User: The target is the sulfur carrier protein ThiS from Vibrio: MLVIFINQQPFEVVAETSLRELHTQLKLPQQGCVFSLNGDVVPRSEWEQVGLSAGDQISLFQAIAGG
The starting design is a 94-residue minibinder: ELEEEEEEEELERELEALRQAARTFLRALDYFDDNLDEGDGDLTVRQEVVLGGRTIVFEATAPSRDDWRREARRDFRRELARILRDFEERRRQR

Modelled complex:
Amino acid sequence: MLVIFINQQPFEVVAETSLRELHTQLKLPQQGCVFSLNGDVVPRSEWEQVGLSAGDQISLFQAIAGG
Amino acid sequence: ELEEEEEEEELERELEALRQAARTFLRALDYFDDNLDEGDGDLTVRQEVVLGGRTIVFEATAPSRDDWRREARRDFRRELARILRDFEERRRQR
């Protein structure tokens, strides 16, 4: 188990978890989500290749549609 | 006096962290899916930022989907200016 931080809140993940798997575990929508890792925005095409390490700082950005 | 100097250093670190978070927020706007351009109505991009134990919410609203990234950046820069003024006013009242 590794401890990472999502918007500075601690979260435990299994070792070798990717950003893609994190997105799934958080049950986030398929569209309108962006992540940064340690201050660097990670394109969606790279999420499966980006593995998380203990202490990683992740920020989540969400687009919300109005009426 | 030494506590005052340490407190000022902490405040400067918080301000720098706020500015860095804002730069990342603006950059993130380019990474949202292109299909957001196709919707109707306004679009708001939101992020929670924790600084010094407080949660600050970054929000940028575009009134329509046409050229929404440009509108969101403009809106966010106005919001950021207000956030920075509030940050500095709290310090002057110490």
Where do they meet?

Reply: The binder's first strand pairs with the target's backbone at Gln62 and Ile64. Its first helix and the following loop cover the target's Val34, Val41, Phe61 and Ala63. All structures and outcomes here are a structural model's predictions, plausible but unverified by experiment.

User: The first trial mutates the binder with A28D, F32N and D40N. What happens?

Reply: It comes out far behind in the prediction, and the model cannot place it reliably. Helix residue Ala28 and loop residue Phe32 both lay against the target's Phe61, while Asp40 was peripheral. Polar groups probably suit that hydrophobic patch poorly.

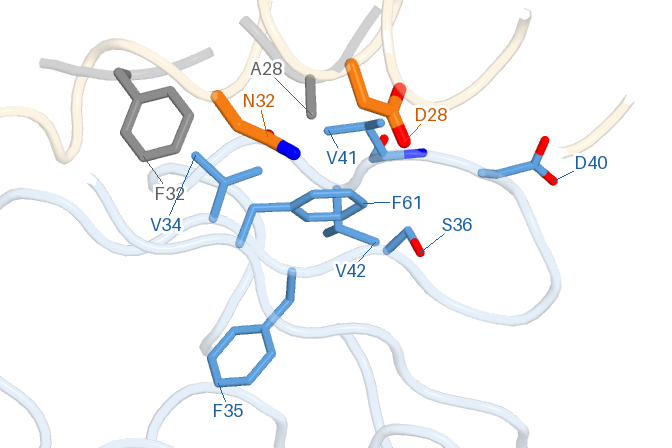
F32N and A28D overlaid on the earlier pose near the target's Val34 and Phe61, with old side chains gray, new ones orange and target residues blue. The close-ups each come from a single predicted structure, whose polar contacts are dashed; only those that persist from model to model count as bonds in the text.

User: What about V50T with P63S?

Reply: That pair falls behind. On the first strand, Thr50 keeps valine's backbone hydrogen bond to the target's Gln8 but loses the packing there. Binder position 63 has no lasting contact either way, though replacing proline might loosen its loop.

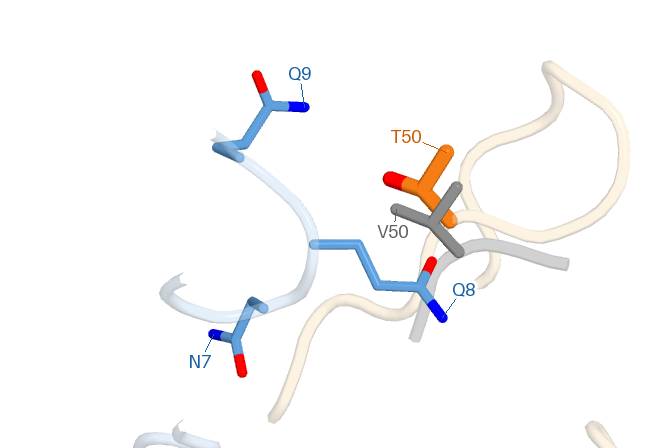
V50T beside the target's Asn7, Gln8 and Gln9.

User: And T24L, F32L and N35H?

Reply: The prediction puts them far behind. Phe32 spanned the target's Gly32 to Val34 and Phe61 to Ala63, whereas leucine reaches only Val34 and Ala63. Helix position 24 trades the target's Phe61 for Gly39, and loop position 35 loses its hydrogen bond to Gln31. Any of these could contribute.

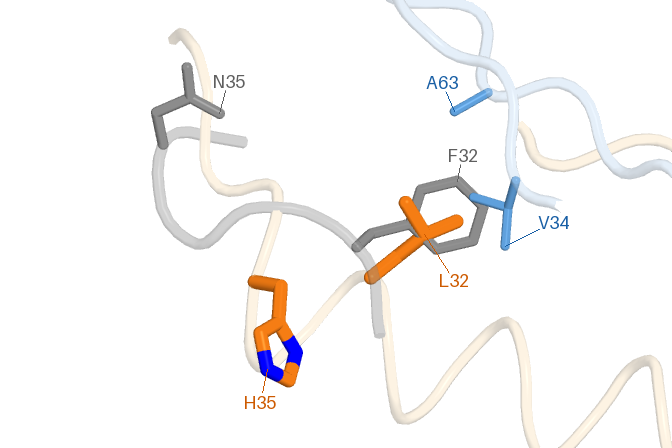
F32L and N35H near the target's Val34 and Ala63, with the old binder overlaid on the new pose.

User: How do R27I, F32E and Q47R fare?

Reply: They end up far behind, without a dependable pose. Arg27 had rested on the target's Val41, and Gln47 had bonded to its Ser59 and touched Phe61. Charges at binder positions 32 and 47 may be costly to bury beside that ring.

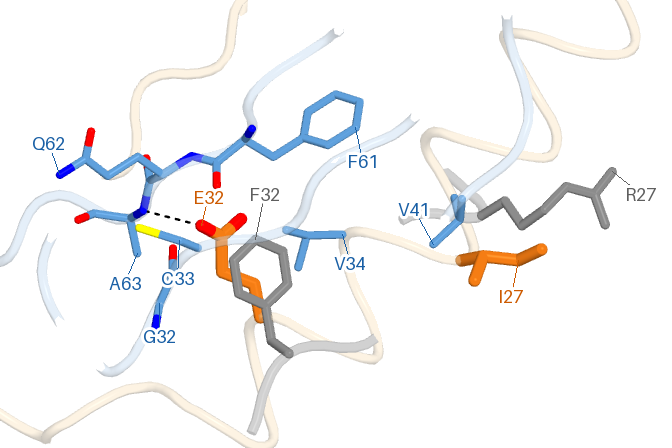
F32E and R27I near the target's Val34, Val41 and Phe61.

User: What do Y31W, G41I and T44I do?

Reply: This trial also trails by a wide margin. In the helix, Trp31 keeps the target's Val34 and Val41 but misses Pro43, and Phe32 slips off Gly32 and Cys33. The binder's Ile44 preserves the strand pairing, while Ile41 loses glycine's faint touch on the target's Gly66. The bulkier residues may shift the fit.

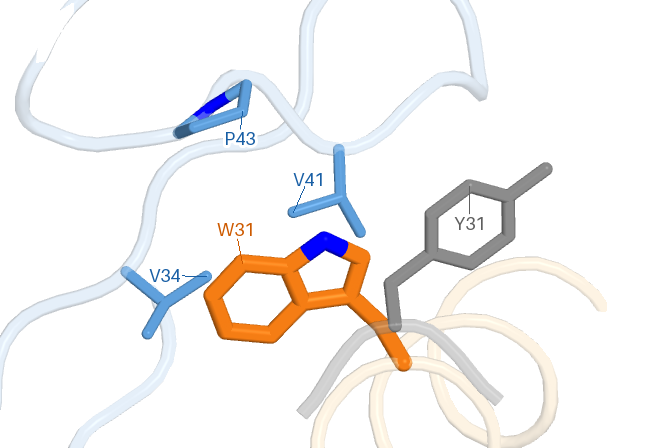
Y31W by the target's Val34, Val41 and Pro43, with the old binder overlaid on the new pose.

User: Suppose the mutations are T24M and F32M.

Reply: The design comes out behind. Met24 keeps the target's Phe61 and adds Gly39. Met32 retains phenylalanine's contacts except Cys33, and the binder's Tyr31 leaves Pro43. A flexible hydrophobic chain may be an imperfect substitute for a flat ring.

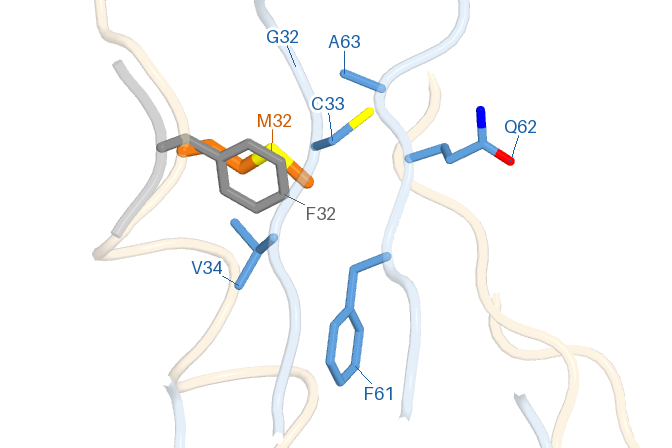
F32M among the target's Gly32, Val34, Phe61 and Ala63.

User: What comes of A21N, V50T and T55R?

Reply: They come out ahead in the prediction, and all carry into the working design. Thr50 now pairs its backbone with the target's Asn7, to which Gln47 also bonds. Asn21 and Arg55, previously out of contact, graze the target's Ser59 and Gln9. Extended strand pairing may help, but V50T also appeared in a losing trial, so the credit stays with the combination.

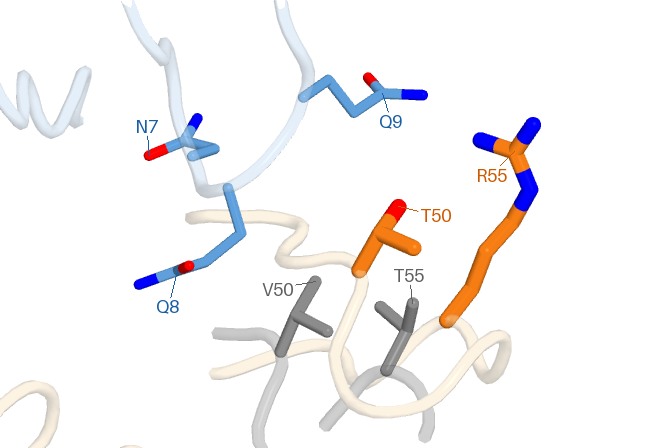
V50T and T55R beside the target's Asn7, Gln8 and Gln9.

User: And adding L18I and D37P?

Reply: These move it ahead again, and both join the working design. In the loop, Asp37 touched only the target's Ala65, while proline lies against Ala63, Ile64 and Ala65. The binder's Asn35 also gains a backbone bond with the target's Gly32. Proline plausibly stiffens the loop and offers a nonpolar surface, though Ile18, away from the interface, could contribute too.

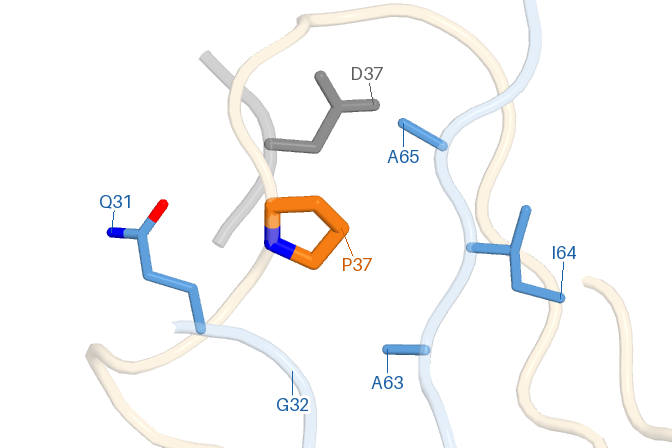
D37P by the target's Ala63, Ile64 and Ala65, with the old binder overlaid on the new pose.

User: How about D42P with V49L?

Reply: The pair lands behind the working design. Loop residue Pro42 keeps the backbone pairing with the target's Gly66, exchanging aspartate's additional hydrogen bond for packing on Gly66 and Gly67. On the strand, Val49 lay against the target's Asn7 and Gln8, but leucine only brushes Asn7.

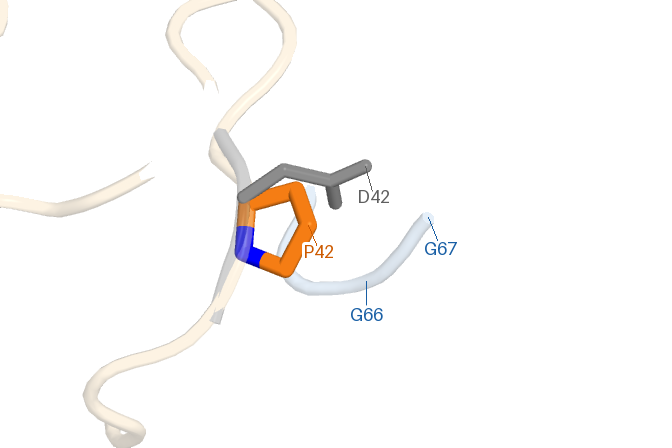
D42P next to the target's Gly66 and Gly67.

User: What about T24I and F32L?

Reply: This trial finishes behind too. Ile24 holds the target's Phe61 and adds Gly39, but Leu32 loses Cys33, Phe61 and Gln62. Gln47 also drops its bond to the target's Ser59. New bonds from Asn35 apparently do not compensate.

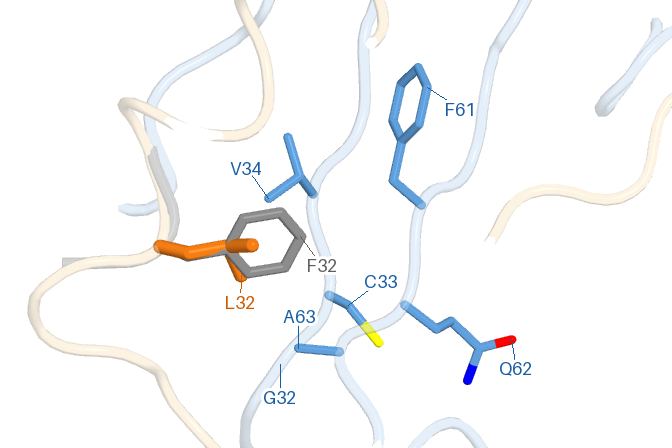
F32L among the target's Gly32, Val34, Phe61 and Ala63.

User: Where do A28V, E48M and L51R leave it?

Reply: Far behind in the prediction, despite new contacts. Val28 adds the target's Val34, Met48 makes a backbone bond to Asn7, and Arg51 bonds to Gln8. Meanwhile the binder's Tyr31 and Asn35 lose their packing on Pro43 and Gln31. Extra bulk at position 28 may nudge the helix aside.

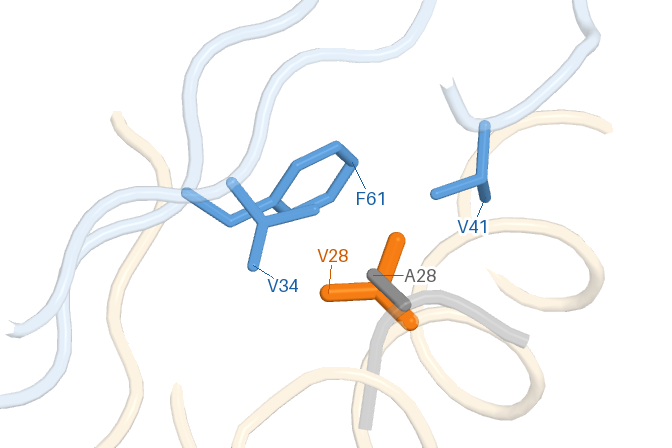
A28V near the target's Val34, Val41 and Phe61.

User: And E38P, D42P and I56V?

Reply: The prediction is about level, so the working design stands. Pro38 skims the target's Gln31 and Ala65 as glutamate did, Pro42 keeps the pairing with Gly66, and position 56 stays out of contact. Proline at 42 seems tolerable, which casts suspicion on V49L in the earlier pair.

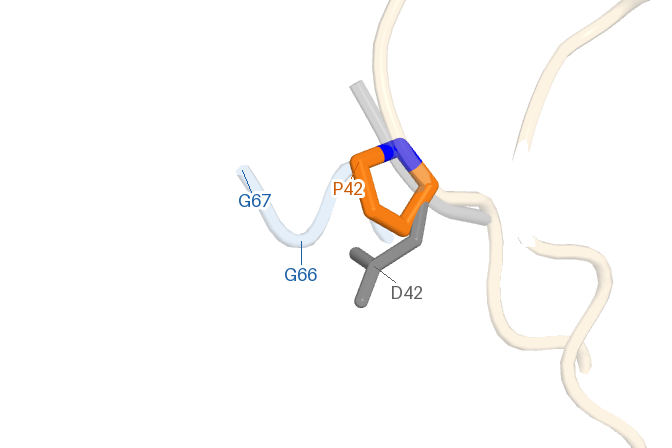
D42P alongside the target's Gly66 and Gly67.

User: What happens with F32Y and E38R?

Reply: They drop far behind. Tyr32 bonds to the target's backbone at Gly32 and Phe61 but stops packing on Cys33, Phe61 and Gln62. Arg38 only grazes the target's Ala65. Satisfying the hydroxyl may pull the ring from its seat.

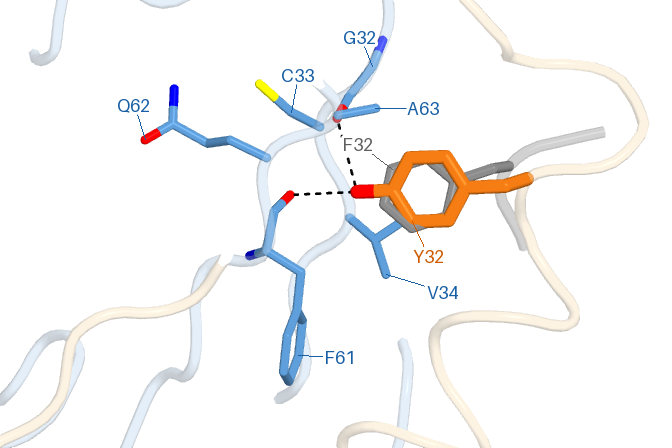
F32Y among the target's Gly32, Val34, Phe61 and Ala63.

User: How does F25A do with V49L?

Reply: It comes out far behind. Helix residue Ala25 still touches the target's Phe61, and Leu49 here keeps Asn7 and Gln8, although Asp42 loses a bond to Gly66 and Arg46 leaves Ile64. These contacts hardly explain so large a drop, but removing the ring could leave a cavity.

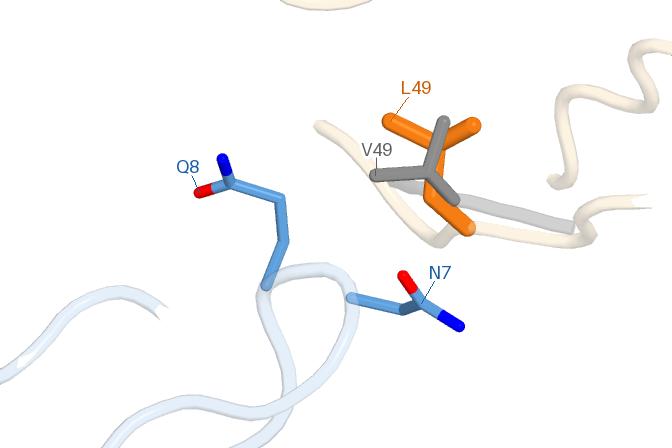
V49L beside the target's Asn7 and Gln8.

User: And V49L with G53S?

Reply: The prediction places this behind. Leu49 loses the target's Gln8, and Gln47 stops packing on Asn7. Loop position 53 makes no lasting contact with either residue. Every V49L combination has trailed, suggesting that valine, with its preference for strands, fits better.

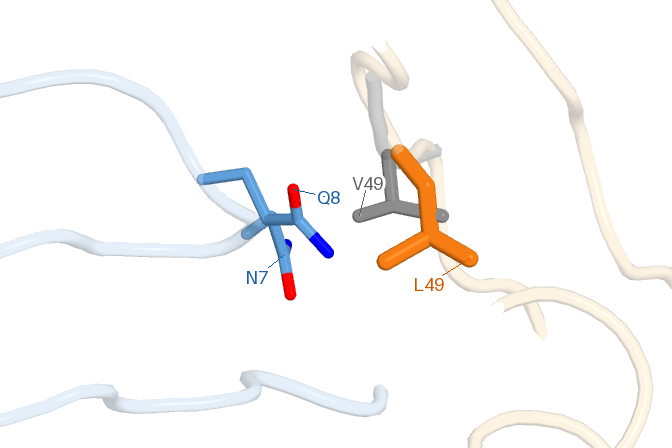
V49L near the target's Asn7 and Gln8.

User: What about F25A with D42P?

Reply: That combination is far behind. Ala25 still reaches the target's Phe61, and Pro42 still pairs with Gly66. Since D42P appeared in a level trial and both F25A trials fall sharply, the missing ring is the likelier cause, perhaps because it also supports the binder's fold.

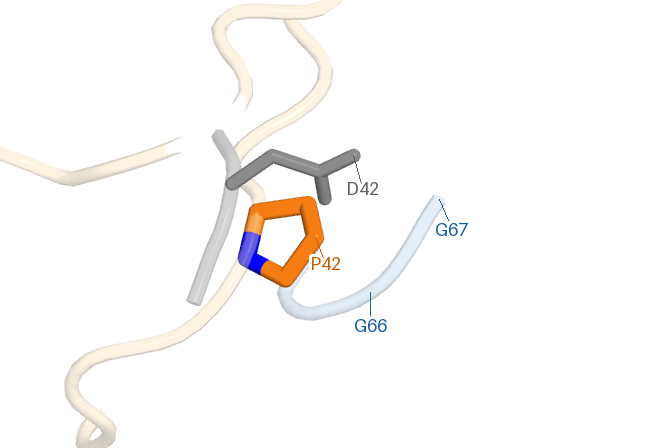
D42P by the target's Gly66 and Gly67.

User: How do E38T and Q47L turn out?

Reply: They come out behind. Leu47 keeps the target's Phe61 but cannot make glutamine's hydrogen bonds to Asn7 and Ser59, and Thr50 loses its pairing with Asn7. Thr38 remains peripheral, so the lost polar contacts are the probable explanation.

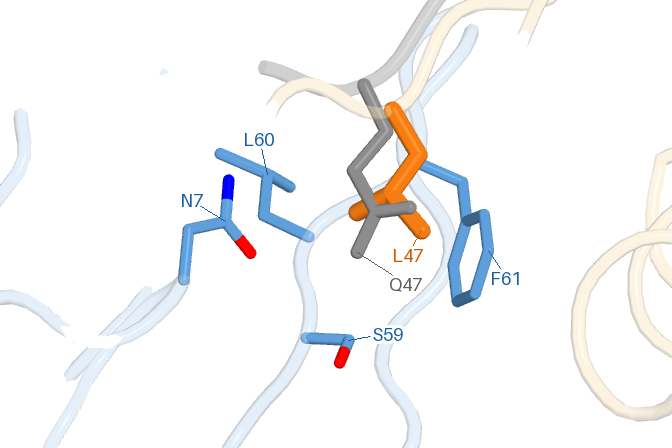
Q47L among the target's Asn7, Ser59, Leu60 and Phe61.

User: And A28E, D42K and L43M?

Reply: The prediction has them far behind. Glu28 bonds to the target's Ser36, but Thr24 leaves Phe61, and Phe32 leaves Cys33 and Gln62. Lys42 keeps only the backbone pairing with Gly66, while the binder's Met43 moves onto Ala65. A larger, charged residue at 28 may disturb the hydrophobic packing.

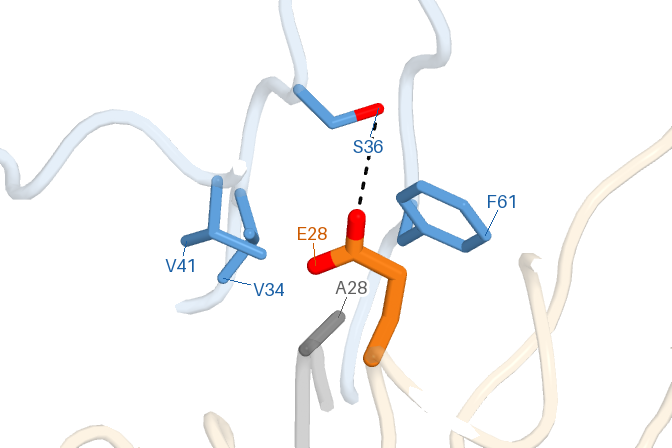
A28E near the target's Val34, Ser36, Val41 and Phe61.

User: Which design is best overall?

Reply: The working design, carrying L18I, A21N, D37P, V50T and T55R, comes out far ahead of the start, with a confidently predicted interface.
Its sequence is: ELEEEEEEEELERELEAIRQNARTFLRALDYFDDNLPEGDGDLTVRQEVTLGGRRIVFEATAPSRDDWRREARRDFRRELARILRDFEERRRQR

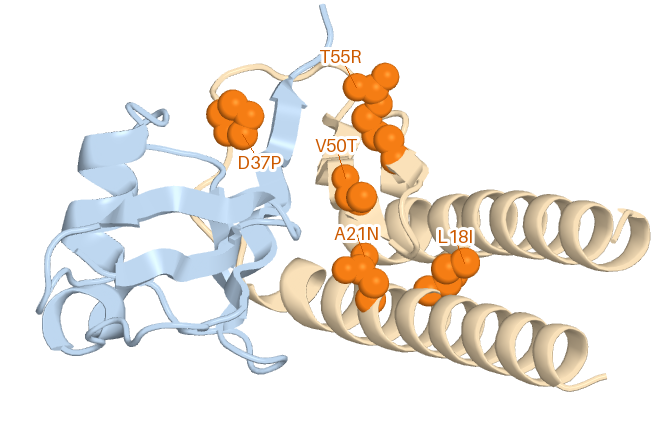
The final complex, with the target pale blue, the binder pale orange and side chains that differ from the start as orange spheres.

User: What does this target want from a binder?

Reply: The predictions favor hydrophobic cover over the target's Val34, Phe61 and Ala63: phenylalanine at binder positions 25 and 32, a small alanine at 28, and Tyr31 reaching toward the target's Val41 and Pro43. They also favor proline at 37, against the target's Ala63 to Ala65.

Alongside that patch, they favor backbone pairing from binder positions 42, 44, 46 and 50 to the target's Gly66, Ile64, Gln62 and Asn7. Position 47 suits a glutamine that bridges the target's Asn7 and Ser59, and 49 suits valine.

They argue against charge or bulk at 28, shrinking Phe25, and replacing Phe32, even with tyrosine. Extra hydrogen bonds do not appear to repay disturbed packing. Because the mutations all came in groups, each preference for a single position remains an inference.